# Tuning a minibinder against L-gulonolactone oxidase 3

The starting design is an 81-residue minibinder with three helices, all of which rest against its target, the FAD-binding PCMH-type domain of L-gulonolactone oxidase 3 from *Arabidopsis thaliana*.

Target sequence: KTCHAANVTYPTTEEDLRKAVAYAAEHNLKVKTVTKFSHTIPKLACPSGSDALLISTSKYNSVIEIEPELLTVTADSGVSLRELIEKVEGAGFSIGTSPYWEGVSIGGLISTGSHGSSWSGRGGSVHDHVVGISLVVPANQSEGFAKVVRLEEGRDDTLLNAVKVSLGVLGVISKVKLSIEKA

Starting design: SLLQASVAFVYMVLKEMPDSKALPGMIEVTKEKIEEVKEMIEEAKANGDSEEEIAELEEEYRILQKMLKIFLKELKRLEAQ

Structure prediction before any mutation:
Amino acid sequence: KTCHAANVTYPTTEEDLRKAVAYAAEHNLKVKTVTKFSHTIPKLACPSGSDALLISTSKYNSVIEIEPELLTVTADSGVSLRELIEKVEGAGFSIGTSPYWEGVSIGGLISTGSHGSSWSGRGGSVHDHVVGISLVVPANQSEGFAKVVRLEEGRDDTLLNAVKVSLGVLGVISKVKLSIEKA
Amino acid sequence: SLLQASVAFVYMVLKEMPDSKALPGMIEVTKEKIEEVKEMIEEAKANGDSEEEIAELEEEYRILQKMLKIFLKELKRLEAQ
């Protein structure tokens, strides 16, 4: 049986992303996040009697903010790993890993980070540099059906460590903060 | 442990959605991710990937299965109200 996509949305800001998750939570829609395909719903994800909202992060890629005094970079989750590395290196810094991560967004990389047999340096390099993650989770009506949760190293270490396994099922990553070093 | 951290995060999310409107969708996404990881394990074994890499995937598989059980238990609890 063919599936019909209910809606596809293309957030460009964190608030756009929060609103999309809120809409899905309010209307009992299944959320699927993609970075490369703007309107594809997998055949296996098409149960009878349910609707889906496809959230493409392909246009949520505007912010890459380097804080030299803190030795961090913060990026929208749709930013590609290549662009992030190029921006960091162009500013005179390094993430301190040797990735061969072509075509992967930083949000996608974090979501699959402890697995993926094709990734050199898996289980270590990029995850070791994650010092903060923001994600959008469903919430109750009084909070507008969705909210941004911000996890920081030092304050939220237990939850930040959980990020590496299952963020795709718990919420949608909106921002990733990485430690960087002078090149 | 990573399992303990993941379980804690699941309960944090469940605490934030007391009327369960998002829960059926989260269950379906979790089931899809479980199948994806299962395929990754099979591919990793077929490619001769290291035992350490395969063990990491198998741990993720176990964590996702635990998360699914928690979600299903919560759904049953809400349906009994």

The binder's Phe9, Val10, Met26, Met67 and Phe71 gather around the target's Leu170. Outside this hydrophobic cluster, binder Glu16 and Glu32 form salt bridges with target lysines, while helix 3 lies against target His115. Every structure and binding outcome here is computed rather than measured.

Each mutant is built on, and compared with, the reference: the best design so far, initially the starting one.

## L2I/F9L/V13I

What is the predicted effect of L2I/F9L/V13I on binding? None.

Ile2 trades target Val165 for Asn161 and Ala162. The smaller Leu9 keeps target Leu159 and Leu170 but exchanges Leu135 and Leu167 for Val163, and Ile13 settles against Leu170. The packing seems rearranged without net gain, and the reference stays.

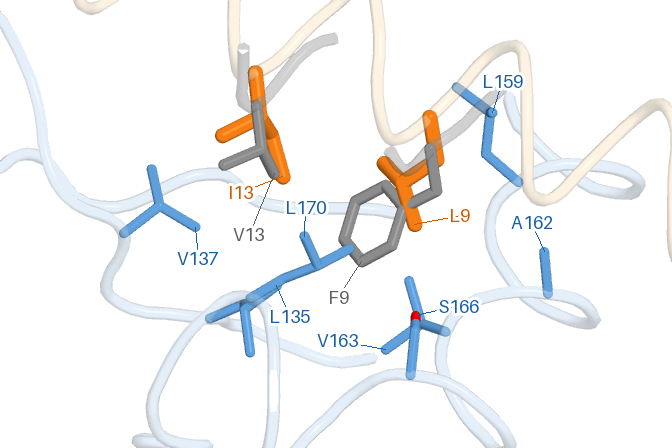
F9L and V13I, with old side chains in gray, new ones in orange, and target residues including Val137, Leu159 and Leu170 in blue. Dashes in these pictures mark polar contacts in a single prediction; only those that persist from model to model count as bonds in the text.

## E16Q/P18Q/E32F

Is the binder worse than the reference after E16Q/P18Q/E32F? Yes, it is predicted to bind worse.

In the reference, Glu16 pairs with target Lys147, Glu32 with target Lys30 and Lys32, and Pro18 touches target Asn140. The mutant cannot be placed reliably and is dropped. Removing both acids is a plausible cause, though no substitution is isolated.

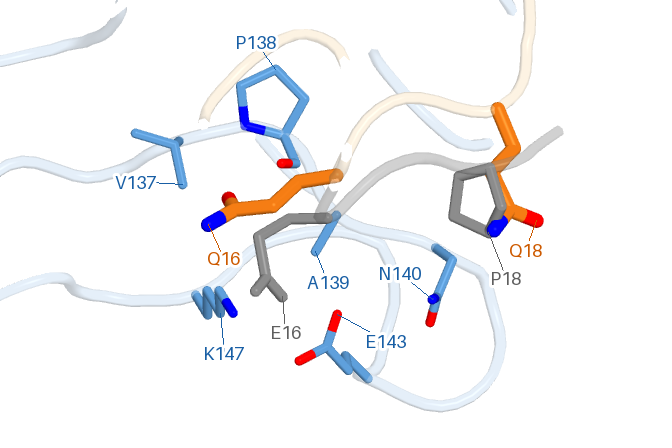
E16Q and P18Q with target Asn140, Glu143 and Lys147.

## E60W

If we introduce E60W, should we expect an improvement? No, expect no meaningful change.

Glu60 hydrogen-bonds to target His115. Tryptophan gives that up, keeps target Val165 and spreads onto Gly113, Ser114 and His127. The wider contact may merely offset the lost bond, and glutamate stays.

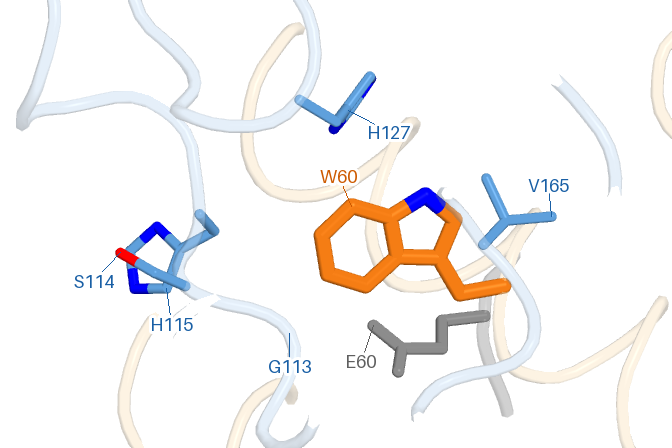
E60W among target Ser114, His115, His127 and Val165.

## F9V/P18L/P24S

Which word sums up the predicted effect of F9V/P18L/P24S? Decline.

Phe9 reaches into a patch of target leucines, Pro18 meets target Asn140, and Pro24 only grazes target Asn28. Valine may be too short for that patch, but the mutant's position is uncertain and the other substitutions could contribute. None is kept.

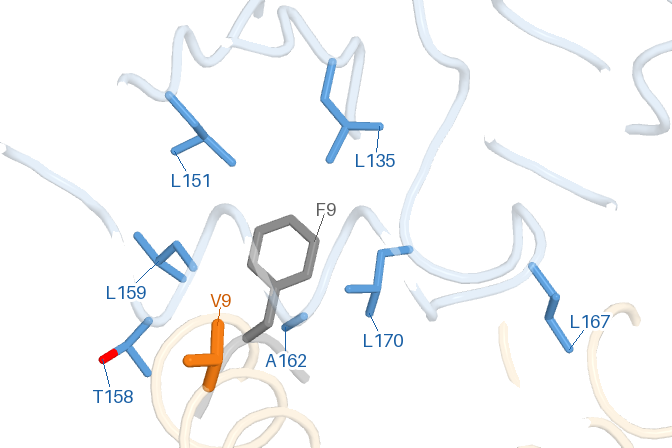
F9V with target Leu135, Leu159, Leu167 and Leu170.

## A8F/A44T

Does A8F/A44T make a worse binder? No, it is predicted to bind about the same.

Ala8 just brushes target Leu159, and Ala44 has no consistent partner. The mutant has no dependable pose, so whether the new ring finds a surface is unknown. The reference stands.

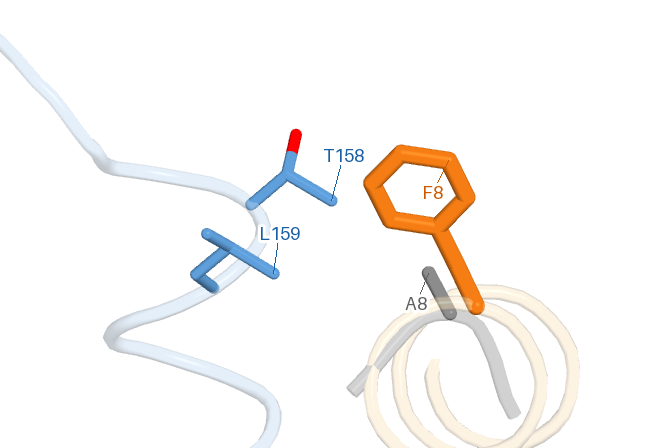
A8F with target Thr158 and Leu159.

## V13I/G25P/E53Y

Should we expect V13I/G25P/E53Y to help? Yes, improvement is expected.

Ile13 rests on target Val137, which valine hardly reached. Pro25 lays its ring against target Asn28, Leu29 and Lys30, where glycine offered almost nothing. Tyr53 reaches target Ser117 and Ser118 from a previously idle position.

Each helix gains contact, which probably explains the result, though the credit cannot be divided. This mutant becomes the reference.

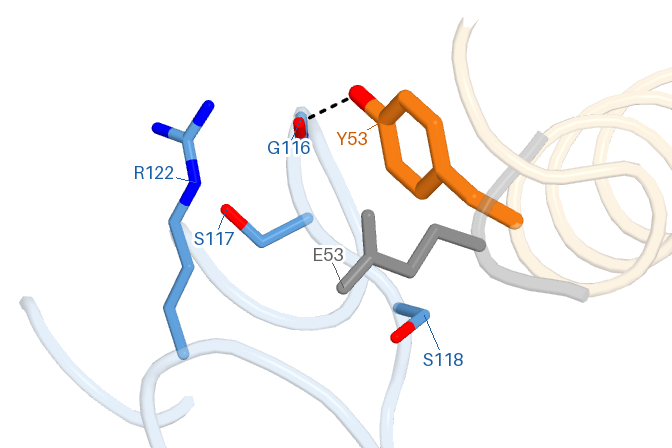
E53Y beside target Gly116, Ser117, Ser118 and Arg122.

## V10T/E16D/L64F

In brief, what is V10T/E16D/L64F predicted to do to binding? Improve it slightly.

Thr10, like valine, only skims target Leu170. The shorter Asp16 loses packing against target Lys147 but preserves the salt bridge, along with a backbone hydrogen bond to target Asn140. Phe64 presses on target Val169, which leucine scarcely met, so the ring may fill a hydrophobic gap. All three carry forward.

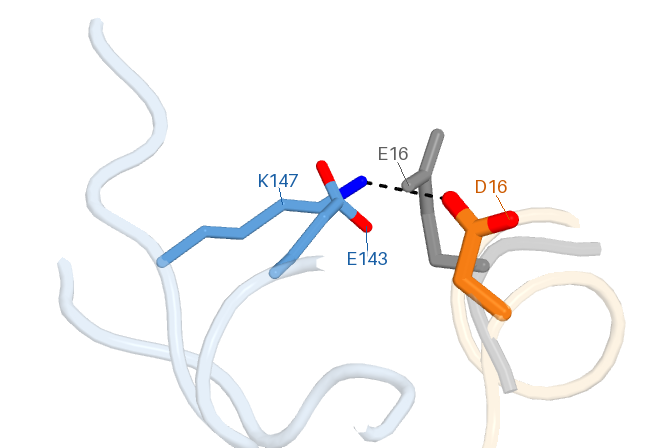
E16D with target Glu143 and Lys147.

## A8E/P18K/V29T

Is binding worse after A8E/P18K/V29T? No, it is predicted to be better.

Glu8 reaches target Leu159, where alanine had no lasting contact. Lys18 replaces proline's contact with target Ala139 by a backbone hydrogen bond to Asn140. Thr29 keeps target Val169 but leaves Lys30.

Removing proline frees the backbone and may let the binder's loop fit more closely. That is no guarantee, since glutamine and leucine here belonged to mutants that fared worse. This mutant is the new reference.

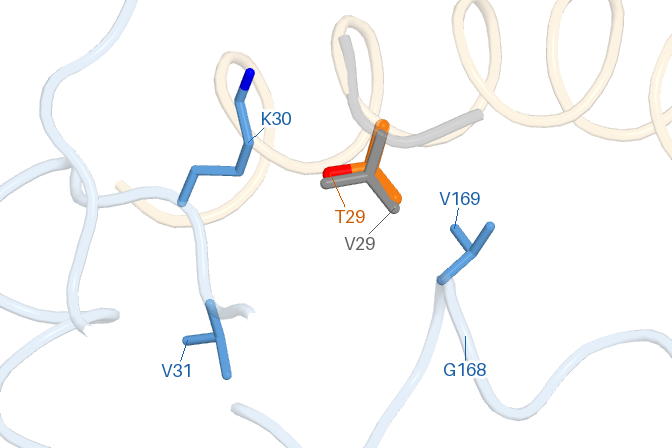
V29T near target Lys30, Val31, Gly168 and Val169.

## F9L/K33E

Would F9L/K33E improve the binder? No, expect essentially no change.

Leu9 covers less than phenylalanine, keeping target Leu170 and adding Ala162 but losing Leu135, Leu151, Leu159 and Val163. Glu33 swaps lysine's contact with target Gly168 for a hydrogen bond to His115. Loss and gain may cancel, and neither substitution is kept.

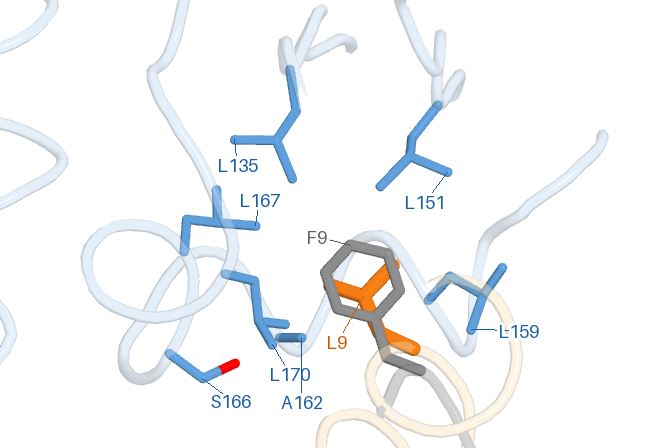
F9L with target Leu135, Leu151, Ala162 and Leu170.

## L2I/F9L

What, in short, is the predicted consequence of L2I/F9L? Slight improvement.

Ile2 holds target Val165 and adds Asn161. Leu9 again gives up target Leu135 and Leu151, but now sits against Leu159, Ala162, Val163 and Leu170. The same pair made no difference alongside V13I in the starting design, so its value probably depends on its surroundings. Both join the reference.

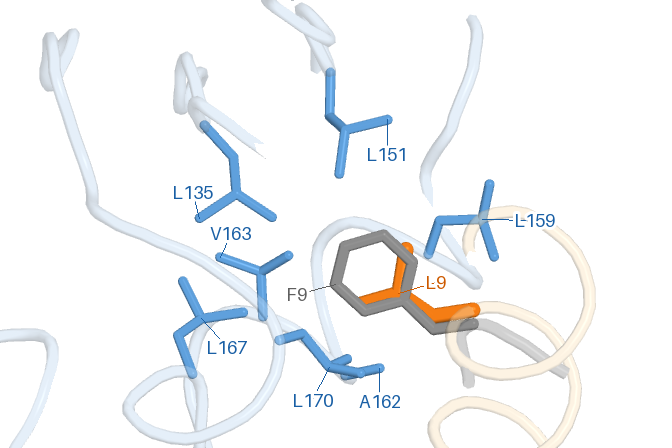
F9L with target Leu159, Ala162, Val163 and Leu170.

## D19L/E52Y/F71S

Does D19L/E52Y/F71S bind worse than the reference? Yes, it is predicted to bind far worse.

Asp19 hydrogen-bonds with target Asn140 and Gln141, and Phe71 covers target Val169 and Leu170, while Glu52 has no regular partner. Leucine's side chain cannot hydrogen-bond, and serine is small and polar, so either the loop or the hydrophobic cluster could suffer. No trustworthy pose emerges to settle which, and the mutant is discarded.

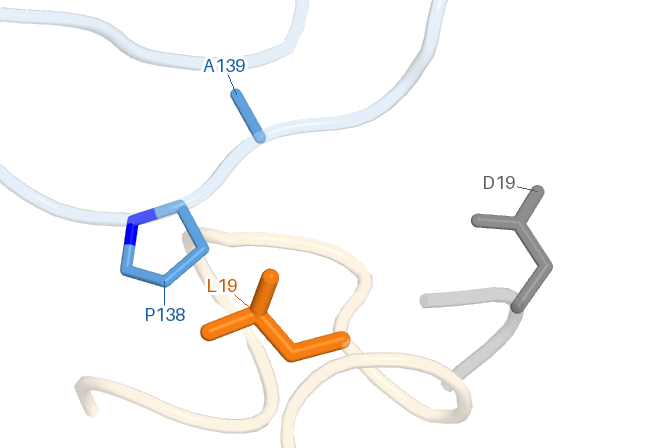
D19L with target Pro138 and Ala139, the old binder overlaid on the new pose.

## I2L/Y11K/F71L

Can we expect a gain from I2L/Y11K/F71L? No, expect much the same binding.

Leu2 keeps target Val165 but loses Asn161, and neither Tyr11 nor Lys11 steadily engages the target. Leu71 loses the ring's contacts with target Val169 and Leu170, which suggests those contacts are dispensable, at least while the position stays hydrophobic. The reference is unchanged.

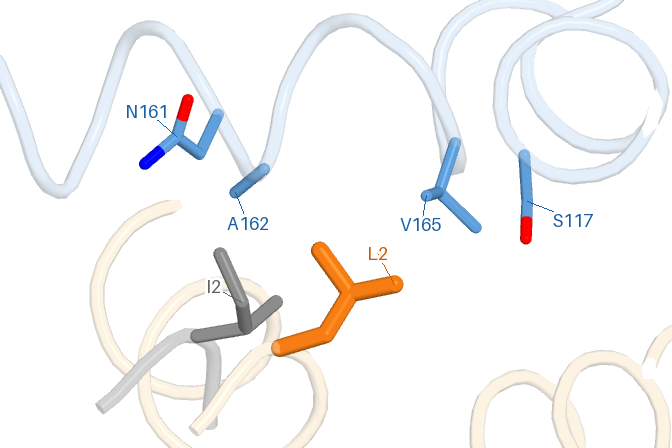
I2L near target Asn161, Ala162 and Val165.

## A5G

Put briefly, what is the computed effect of A5G on binding? A slight gain.

Ala5 rests on target Thr158 and Ala162, whereas glycine only grazes them. Elsewhere, binder Asp19 gains packing with target Gln141, and binder Ser20 hydrogen-bonds to the backbone of target Ala25. The local contacts do not explain the gain, although losing a methyl group might let the binder resettle. Gly5 is kept.

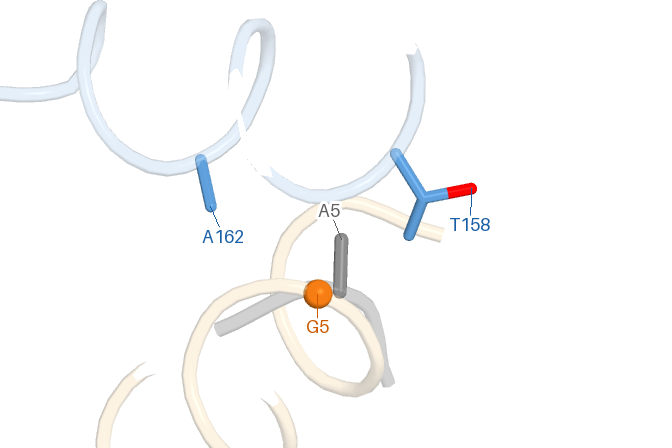
A5G beside target Thr158 and Ala162.

## M17N/V37S/E56R

Is the binder any worse with M17N/V37S/E56R? No, modelled binding is about the same.

Asn17 retains methionine's contacts with target Pro138 and Ala139 and adds hydrogen bonds to their backbone. Ser37, like valine, has no stable target contact. Arg56 exchanges packing on target Trp119 for a hydrogen bond to Ser120. The new bonds may only repay the cost of shedding water, and the reference stays.

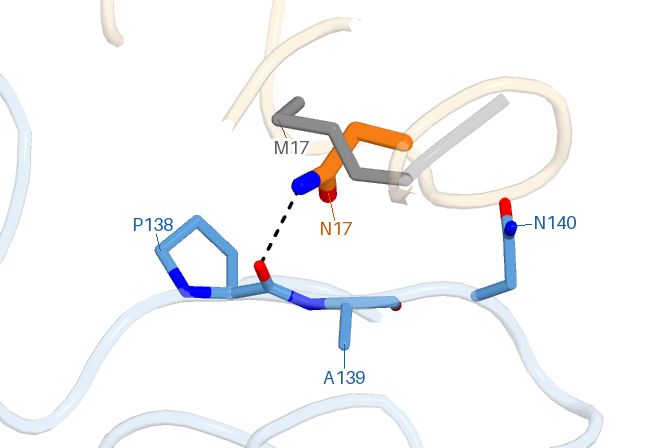
M17N with target Pro138, Ala139 and Asn140.

## E8W/I13V/E56Y

If we introduce E8W/I13V/E56Y, should binding improve? No, no meaningful change is expected.

At binder position 8, contact moves from target Leu159 to Thr158. Val13 keeps target Val137 but trades Leu170 for Pro138. Tyr56 leaves target Trp119 and hydrogen-bonds to the backbone of Ser114. These look like even exchanges, and none is adopted.

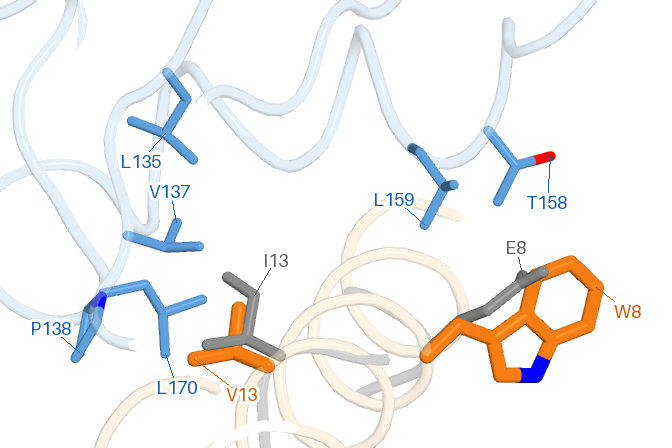
I13V and E8W with target Val137, Pro138, Thr158, Leu159 and Leu170.

## What this target wants from a binder

The best design is the reference established by A5G, and it is predicted to bind far better than the start. It carries L2I/A5G/A8E/F9L/V10T/V13I/E16D/P18K/G25P/V29T/E53Y/L64F.

Final design: SILQGSVELTYMILKDMKDSKALPPMIETTKEKIEEVKEMIEEAKANGDSEEYIAELEEEYRIFQKMLKIFLKELKRLEAQ

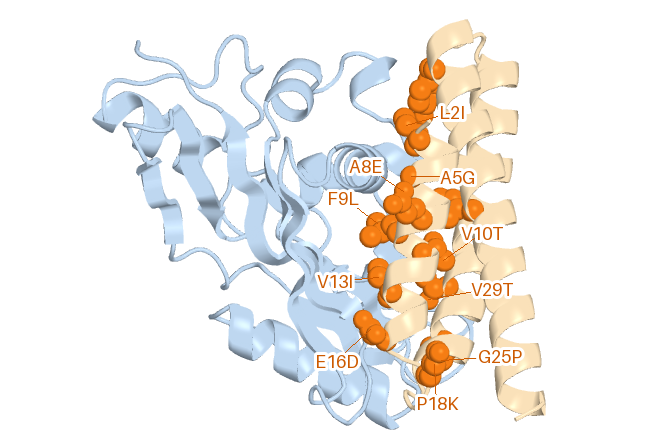
The final complex, with the target in pale blue, the binder in pale orange and side chains that differ from the start as orange spheres.

The predictions favor hydrophobic cover for target Val169 and Leu170, supplied by binder Leu9, Ile13, Met26, Phe64, Met67 and Phe71. Positions 9 and 71 accept leucine or phenylalanine, and glycine is slightly preferred to alanine at position 5.

Around that center, they favor acids at binder positions 16 and 32, facing target Lys147 and Lys30, and a loop whose Lys18 and Asp19 hydrogen-bond to the target's Asn140–Gln141 stretch. Binder Pro25 and Tyr53 extend the interface to target Asn28–Lys30 and His115–Gly116, respectively.

The predictions argue against removing both salt-bridging acids, shrinking position 9 to valine, or combining a hydrophobic residue at 19 with a small polar one at 71, although each warning comes from a mutant with several substitutions. Nor do they reward bulk for its own sake: mutants with large rings at binder positions 8, 56 or 60 bring no computed gain.